# Mutating an antibody against UNC5B

The target is the ZU5 domain of the mouse netrin receptor UNC5B: SSVSGTFGCLGGRLSLPGTGVSLLVPNGAIPQGKFYDLYLHINKAESTLPLSEGSQTVLSPSVTCGPTGLLLCRPVVLTVPHCAEVIAGDWIFQLKTQAHQGHWEEVVTLDEETLNTPCYCQLEAKSCHILLDQLGTYVFMGES

The starting antibody Fv, numbered sequentially along each chain: VH: EVTLKESGPALVKPTQTLTLTCTFSGFSLTSGLDGIGWIRQPPGKALEWLANINYRDVKRYNPSLKNRLTISKDTSKNQVVLTMTNMDPVDTATYYCAREYFLFFIVWGQGTMVTVSS VL: DIQMTQSPSSLSASVGDRVTITCLASEDLGPLVAWYQQKPGKAPKLLIYAAKNLESGVPSRFSGSGSGTDYTLTISSLQPEDFATYYCQQAYSVHYTFGGGTKVEIK

Folding the sequences together gives this model.
């Protein structure tokens, strides 16, 4: 499923109904005088997920917010559901993003977050809010 | 260690222009999400955001003080300068600069008290 | 401008008490809220960012909660060093606004 909308400097919200996936565009994230068509899409193809290695488990859908690489003046908030509480265990959450060549890179490990990391995550029981400066494709992995 | 220090006059007469300098060290501005903001606090009163400037020179100002404020930066000196015109006794406050990262003021200077009196 | 209504403006509590401070925003902020602690004569210090995330070095007795327009800072077991004024701040708008502050006094 996917959704799109046109946003300017006043920002707004883009939601995928019934999925728990949404994108919040704060006031000022888009420059004054500019309008962008933003989109939000849940990737369903198995090939769009990172390979599970060792103790890593996919804990969320893979979500694309775009246009990929759009330059933002302020971070946006991507909300993604996760299933960590449904799957028993103490999880270390890792946020991964998909590079241009299609391989996955780690953005941050939630336990190792600092004020200097490239994003911040607010973890809740069934969802995560991700403050991002770059639109793209994201997924949460867990390690137990 | 990340530090910020405010400098400028402790006393300003009404109608004069206040110029404050924030000198920072221990970090460099690296993205549009990294910047310096100015916040003031009148004695015994709440915090009030004044202005900020980011790495890409995007400047934002408190609309209630529009036309009185100018913010600029000198990256070669690690300095950000705030100018506030037409000072009035109600502008008496402690003025803080702070590092803004990802929308939040993560490190604050110790502040400088500015008194506006005739 | 987004108005942040912080309550209470002051409170007195005993060591060990649970303290709750609230901020009501005039519009939905997402998680774009911070909480600051300011001790007398000192600069503010970031406690909570993005509504619920604890800044490094902040004791675990501090927590943030809330969504939409309603946000809360909680101190689960008040300590003598928690005597301070607390401020919320919205970051949704480029025109940042702070709550009016809550002064916490220890009995």
């Amino acid at each position: 499923s996917s959704v799109s909308g046109t946003f300017g400097c006043l920002g707004g919200r883009l939601s995928l109904p019934g999925t728990g996936v949404s994108l919040l565009v704060p006031n000022g994230a888009i420059p004054q005088g500019k309008f962008y068509d933003l989109y939000l899409h849940i990737n369903k193809a198995e090939s769009t997920l990172p390979l599970s290695e060792g103790s890593q488990t996919v804990l969320s859908p893979s979500v694309t917010c775009g246009p990929t690489g759009l330059l933002l003046c302020r971070p946006v908030v991507l909300t993604v559901p996760h299933c960590a509480e449904v799957i028993a265990g103490d999880w270390i959450f890792q946020l991964k993003t998909q590079a241009h060549q299609g391989h996955w890179e780690e953005v941050v490990t939630l336990d190792e977050e600092t004020l200097n990391t490239p994003c911040y995550c607010q973890l809740e029981a069934k969802s995560c809010h991700i403050l991002l400066d770059q639109l793209g494709t994201y997924v949460f992995m867990g390690e137990s | 260690e990340v530090t910020l220090k405010e400098s400028g006059p402790a006393l300003v007469k009404p109608t004069q222009t206040l110029t404050l300098t924030c000198t920072f060290s221990g970090f460099s501005l690296t993205s549009g999400l990294d910047g310096i903001g100015w916040i003031r606090q009148p004695p015994g009163k709440a915090l009030e955001w004044l202005a900020n400037i980011n790495y890409r020179d995007v400047k934002r100002y408190n609309p209630s003080l529009k036309n009185r404020l100018t913010i600029s930066k000198d990256t070669s000196k690690n300095q950000v300068v705030l100018t506030m015109t037409n000072m009035d006794p109600v502008d008496t406050a402690t003025y803080y600069c702070a590092r803004e990262y990802f929308l939040f003021f993560i490190v604050w200077g110790q502040g400088t008290m500015v008194t506006v009196s005739s | 401008d987004i108005q942040m209504t912080q309550s209470p403006s002051s409170l007195s509590a005993s060591v060990g008490d649970r303290v709750t401070i609230t901020c009501l925003a005039s519009e939905d902020l997402g998680p774009l809220v911070a909480w600051y602690q300011q001790k007398p004569g000192k600069a503010p210090k970031l406690l909570i960012y993005a509504a619920k995330n604890l800044e490094s070095g902040v004791p675990s007795r501090f927590s943030g909660s809330g969504s939409g327009t309603d946000y809360t800072l909680t101190i689960s077991s008040l300590q003598p060093e928690d005597f301070a004024t607390y401020y919320c701040q919205q970051a949704y708008s480029v025109h940042y606004t702070f709550g009016g502050g809550t002064k916490v006094e220890i009995k």

Every structure and outcome here is a computed prediction, with no experiment to confirm it.

## 1. What does heavy-chain Leu33→Glu + Asn54→Leu + light-chain Asp28→Ile do?

The combination is predicted to weaken binding. In the parent, heavy-chain Leu33 rests against target Arg74, Pro75 and Asp133, and light-chain Asp28 forms a salt bridge with target Arg13. The mutant cannot be placed reliably, but isoleucine cannot keep that bridge, and glutamate may repel Asp133.

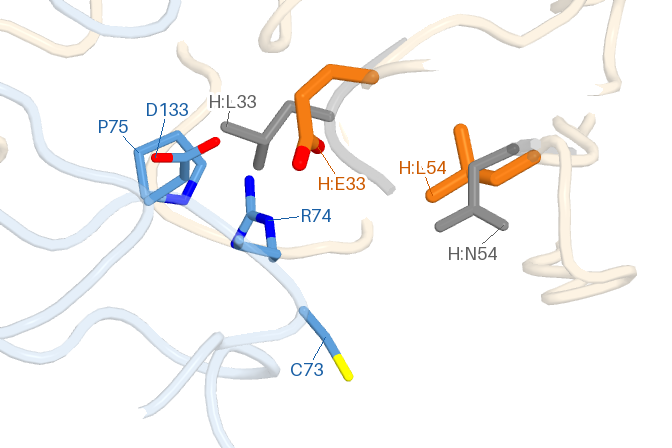
Heavy-chain Leu33→Glu + Asn54→Leu (old side chains gray, new orange), with target Cys73, Arg74, Pro75 and Asp133 in blue. Throughout, dashed lines are the polar contacts of just the one model drawn; some don't hold up in repeat predictions, and the text doesn't count them.

## 2. How does heavy-chain Arg56→Phe + Arg99→His + light-chain Tyr92→Val fare?

It is predicted to be deleterious. Both heavy-chain arginines only graze the target, while light-chain Tyr92 covers target Leu24 and Pro26. Valine may be too short for that patch, though the mutant's position is too uncertain to tell.

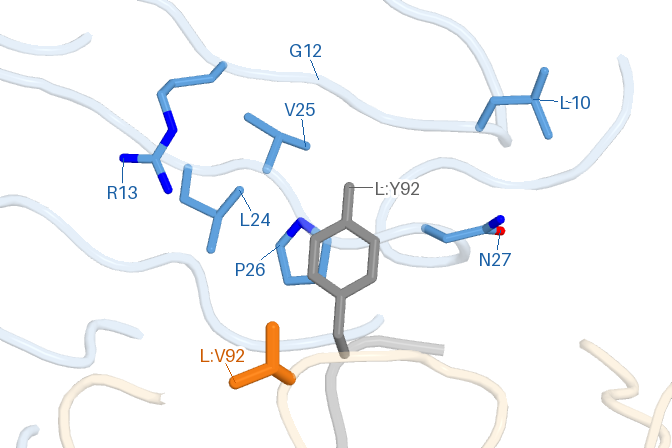
Light-chain Tyr92→Val, with target Leu24, Pro26 and Asn27.

## 3. What about heavy-chain Arg56→Phe + Arg99→Gln + light-chain Ala91→Trp?

This variant is less likely to bind, by the model, and yields no dependable complex. The backbone of light-chain Ala91 hydrogen-bonds to target Arg74 in the parent. Tryptophan might crowd that spot, but its effect is not isolated.

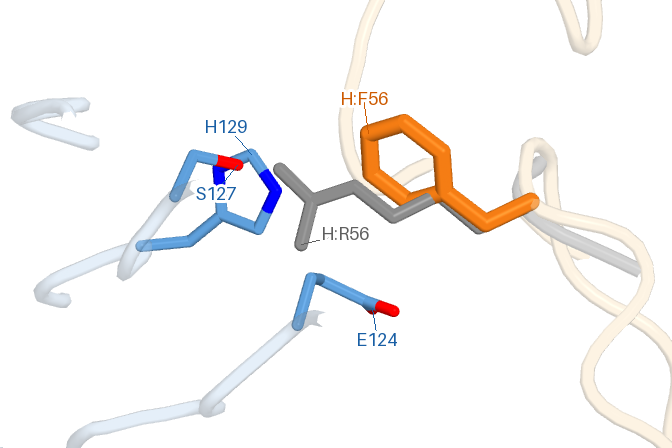
Heavy-chain Arg56→Phe, with the parent overlaid on the new pose, and target Glu124, Ser127 and His129.

## 4. What follows from heavy-chain Tyr101→Gln + light-chain Pro31→Asn + Val94→Asn?

The set is predicted to be neutral, so the parent stays. Heavy-chain Gln101 gives up tyrosine's contacts with target Asn116, Thr117 and Tyr120 but hydrogen-bonds to the Leu115 backbone. The light-chain mutations shed packing against target Val77, Asn27 and Arg74, which suggests those contacts are replaceable.

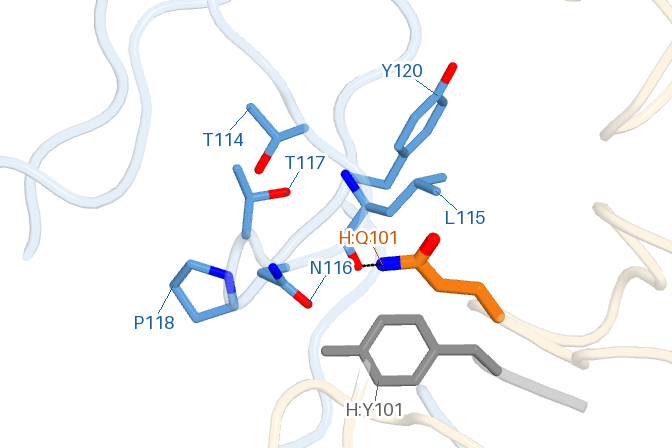
Heavy-chain Tyr101→Gln, with target Leu115, Asn116, Thr117 and Tyr120.

## 5. What does heavy-chain Phe104→Trp + light-chain Tyr92→Leu + Ser93→Asn do?

The modelled interaction gets much stronger, and this becomes the parent. Heavy-chain Phe104 merely brushed target Leu131, whereas the larger tryptophan lies against both Leu131 and Tyr120, plausibly burying more hydrophobic surface. Light-chain Leu92 still covers target Leu24 and Pro26, although positions 92 and 93 each lose a backbone hydrogen bond. No single mutation can take the credit.

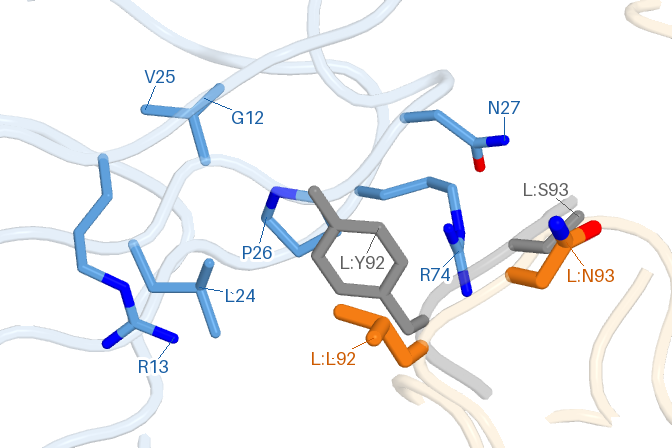
Light-chain Tyr92→Leu + Ser93→Asn, with target Leu24, Pro26, Asn27 and Arg74.

## 6. How does heavy-chain Trp104→Phe + light-chain Glu55→Gln + Tyr96→Phe compare?

The modelled interface deteriorates. Heavy-chain Phe104 keeps target Leu131 but loses Tyr120, while the two light-chain positions retain their contacts. The smaller ring is a plausible cause, though removing a charge and a hydroxyl could also matter.

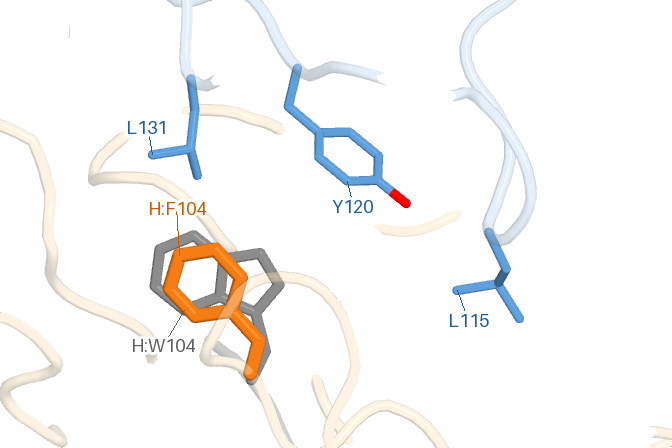
Heavy-chain Trp104→Phe, with target Leu115, Tyr120 and Leu131.

## 7. What happens with heavy-chain Tyr101→Arg + Leu103→Phe + light-chain Asn93→Ser?

Binding is predicted to weaken. Heavy-chain Arg101 hydrogen-bonds to the target backbone but loses tyrosine's packing against Leu115 and Tyr120. Heavy-chain Phe103 reaches beyond target Pro75 to Pro26, Arg74 and Leu131. These mixed changes do not clearly explain the decline.

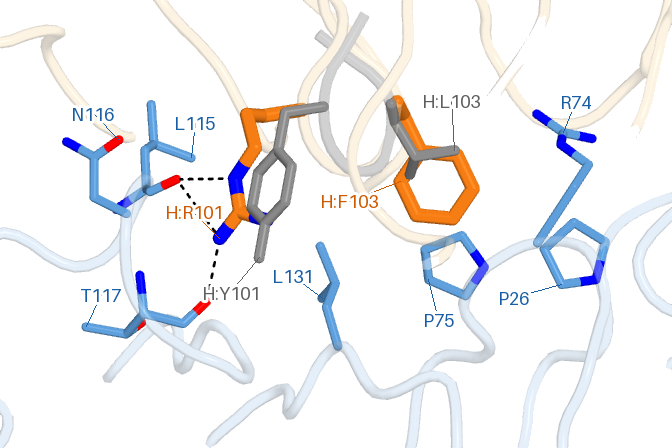
Heavy-chain Tyr101→Arg + Leu103→Phe, with target Pro26, Pro75, Leu115 and Thr117.

## 8. What about heavy-chain Ser28→Gly + Leu33→Ala + Phe102→Trp?

The modelled interaction gets weaker. Heavy-chain Ala33 loses leucine's contact with target Asp133, and heavy-chain Trp102 trades target Leu131 for Asp133. Heavy-chain position 28 makes no lasting contact either way, so disturbed packing at the other two seems the likelier cause.

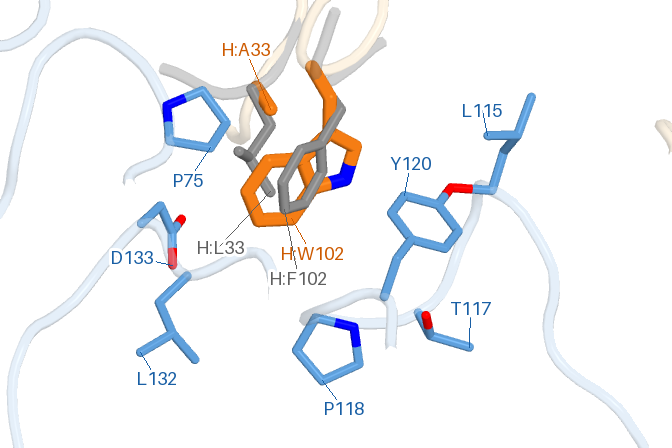
Heavy-chain Phe102→Trp + Leu33→Ala, with target Pro75, Tyr120 and Asp133.

## 9. How does light-chain Lys52→Arg + Ala91→Tyr + Tyr96→Gln fare?

It is predicted to be strongly deleterious. Light-chain Arg52 preserves the salt bridge to target Glu124, and light-chain Tyr91 keeps its backbone bond to target Arg74. However, heavy-chain Phe102 and Trp104 both lose target Tyr120. Added bulk at light-chain 91 may displace the neighboring heavy-chain loop.

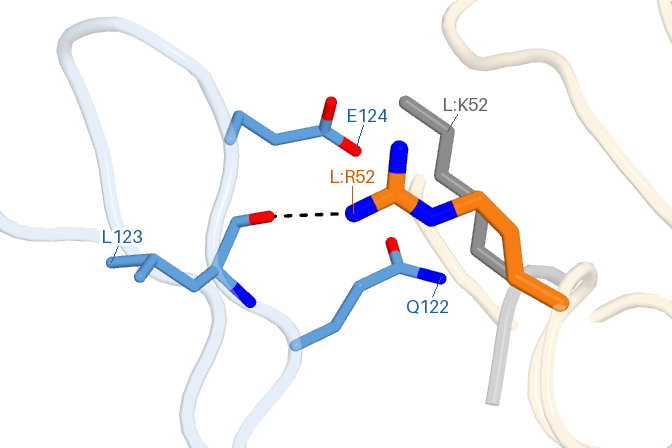
Light-chain Lys52→Arg, with target Gln122, Leu123 and Glu124.

## 10. What comes of heavy-chain Leu103→Phe + light-chain Asn93→Ser + Val94→Ala?

Predicted binding is about the same, and the parent stays. Heavy-chain Phe103 again spreads across target Pro26, Arg74, Pro75 and Leu131, while light-chain Ala94 keeps target Arg74 but lets go of Asn27. Gains and losses may cancel.

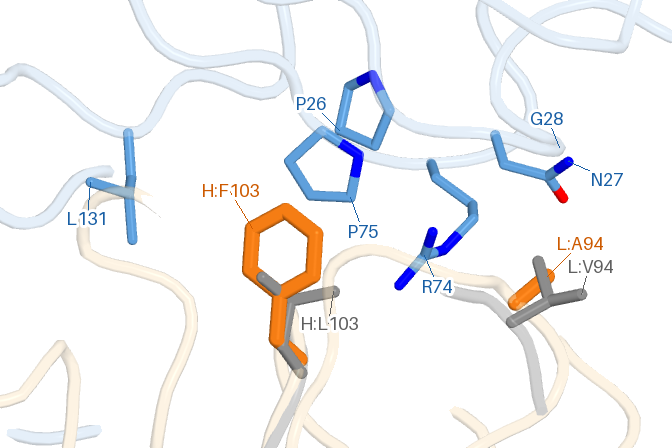
Heavy-chain Leu103→Phe + light-chain Val94→Ala, with target Pro26, Asn27, Arg74 and Pro75.

## 11. And heavy-chain Tyr101→Arg + light-chain Asn93→Ser + Val94→Ala?

This is also predicted to be neutral and is not kept. Heavy-chain Arg101 exchanges tyrosine's contacts for a hydrogen bond to the target Leu115 backbone. Light-chain Ala94 loses target Asn27, but light-chain Ser93 regains its backbone bond to target Arg74, perhaps compensating.

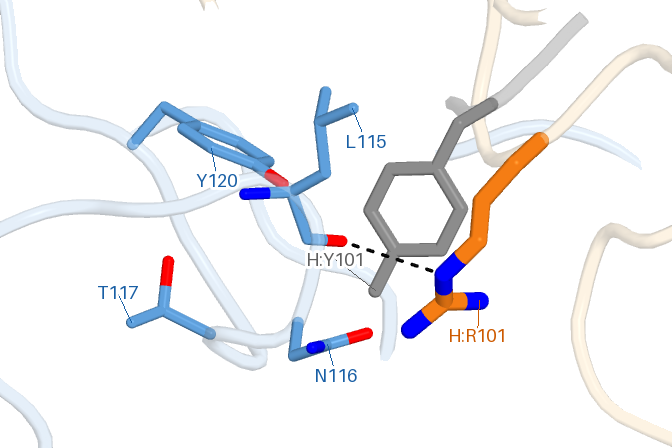
Heavy-chain Tyr101→Arg, with target Leu115, Asn116, Thr117 and Tyr120.

## 12. What happens with heavy-chain Gly32→Ile + Leu103→Phe + light-chain Asn53→Thr?

The modelled interface improves, and all three mutations carry forward. Where glycine had no side chain to offer, heavy-chain Ile32 meets target Leu72, Arg74 and Asp133. Heavy-chain Phe103 makes its broader contacts, and light-chain Thr53 shifts hydrogen bonding from target Glu113 and Cys121 to Gln122. Earlier sets containing Phe103 brought no gain, so its companions probably matter.

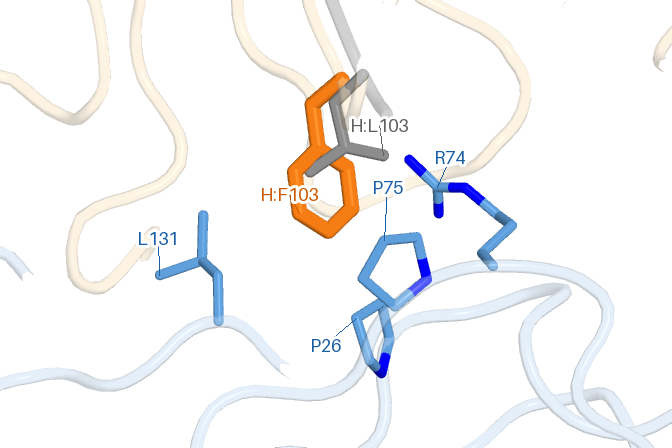
Heavy-chain Leu103→Phe, with target Pro26, Arg74, Pro75 and Leu131.

## 13. How does heavy-chain Trp104→Ile + light-chain Leu32→Val + Lys52→Thr compare?

By the model, it is far less likely to bind, and no trustworthy arrangement emerges. In the parent, heavy-chain Trp104 touches target Leu131, light-chain Leu32 covers target Leu24, Pro26 and Val77, and light-chain Lys52 pairs with target Glu124. Shortening all three probably sacrifices both hydrophobic packing and the salt bridge.

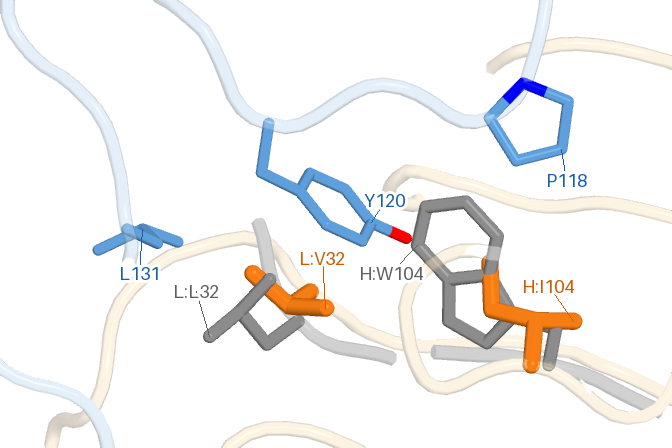
Light-chain Leu32→Val + heavy-chain Trp104→Ile, with the parent overlaid on the new pose, and target Pro118, Tyr120 and Leu131.

## 14. What does light-chain Glu55→Gln + Asn93→Ser + Val94→Ala do?

The modelled interaction is essentially unchanged, so the parent stays. Light-chain position 55 only skims target Leu115 either way. Light-chain Ser93 and Ala94 lose packing against target Asn27, but the backbone bond from position 94 survives, which may be why smaller residues suffice.

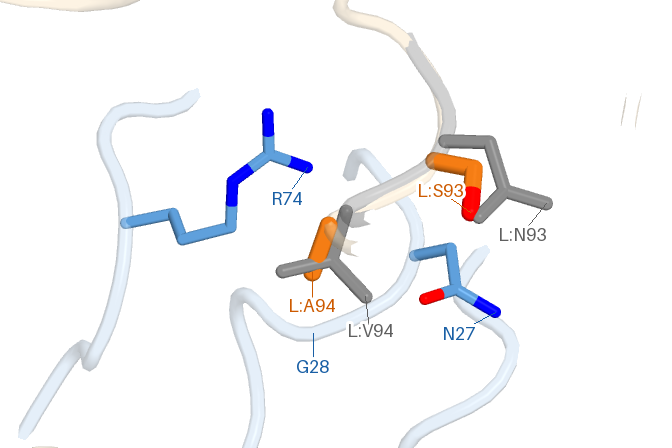
Light-chain Val94→Ala + Asn93→Ser, with target Asn27, Gly28 and Arg74.

## 15. What about heavy-chain Tyr101→Arg + light-chain Pro31→Ile + Val94→Ala?

The combination is predicted to strengthen binding and is kept. Heavy-chain Arg101 gives up tyrosine's packing but bonds to the backbone of target Leu115 as well as Thr117, a role suited to a long hydrogen-bond donor. Heavy-chain Phe102 and Trp104 now reach Leu115 too. Light-chain Ile31 keeps target His129 and loses Val77, while light-chain Ala94 bonds backbone to backbone with target Asn27. The individual contributions remain unresolved.

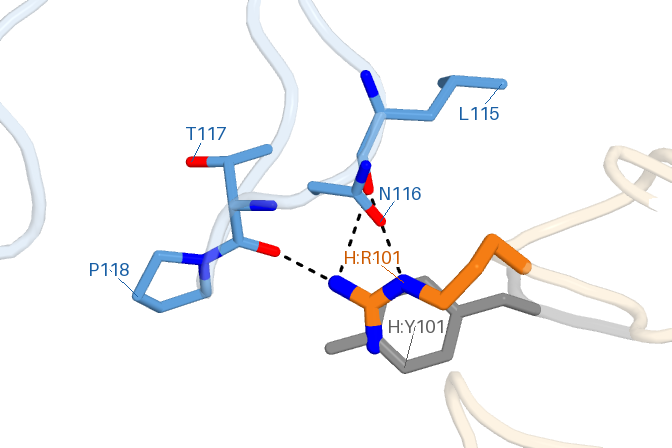
Heavy-chain Tyr101→Arg, with target Leu115, Asn116, Thr117 and Pro118.

## What does this target want from a binder?

The best design combines trials 5, 12 and 15, and its confidently modelled interface is predicted to be far better than the starting one: VH: EVTLKESGPALVKPTQTLTLTCTFSGFSLTSILDGIGWIRQPPGKALEWLANINYRDVKRYNPSLKNRLTISKDTSKNQVVLTMTNMDPVDTATYYCARERFFWFIVWGQGTMVTVSS VL: DIQMTQSPSSLSASVGDRVTITCLASEDLGILVAWYQQKPGKAPKLLIYAAKTLESGVPSRFSGSGSGTDYTLTISSLQPEDFATYYCQQALNAHYTFGGGTKVEIK

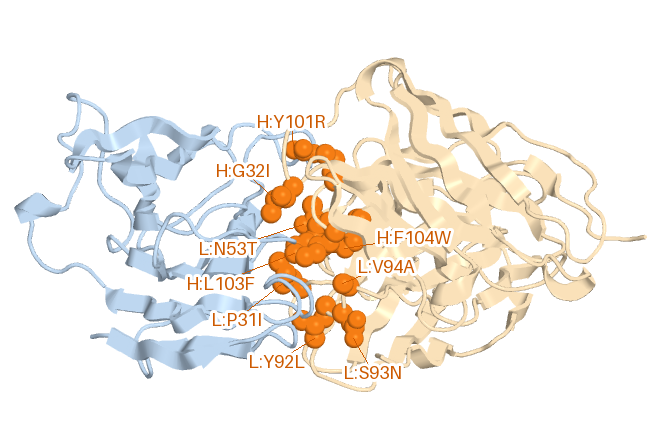
The final complex, with the target pale blue, the binder pale orange and mutated side chains as orange spheres.

The predictions favor an aromatic center: heavy-chain Phe102, Phe103 and Trp104 together cover target Pro26, Pro75, Leu115, Tyr120 and Leu131. Sizeable aliphatic residues flank it, with heavy-chain Ile32 and Leu33 around target Leu72, Pro75 and Asp133, and light-chain Leu32 and Leu92 on target Leu24 and Pro26.

The favored designs also keep two salt bridges, light-chain Asp28 to target Arg13 and light-chain Lys52 to target Glu124, while the backbone of light-chain 91–94 holds target Asn27 and Arg74. Heavy-chain 101 suits a side chain that can hydrogen-bond to the target's 115–117 backbone, although arginine's showing depends on the accompanying mutations.

The predictions disfavor sets that put a bulky ring at light-chain 91, glutamate or alanine at heavy-chain 33, or something smaller than tryptophan at heavy-chain 104. Each of these warnings is inferred from mutations made in combination.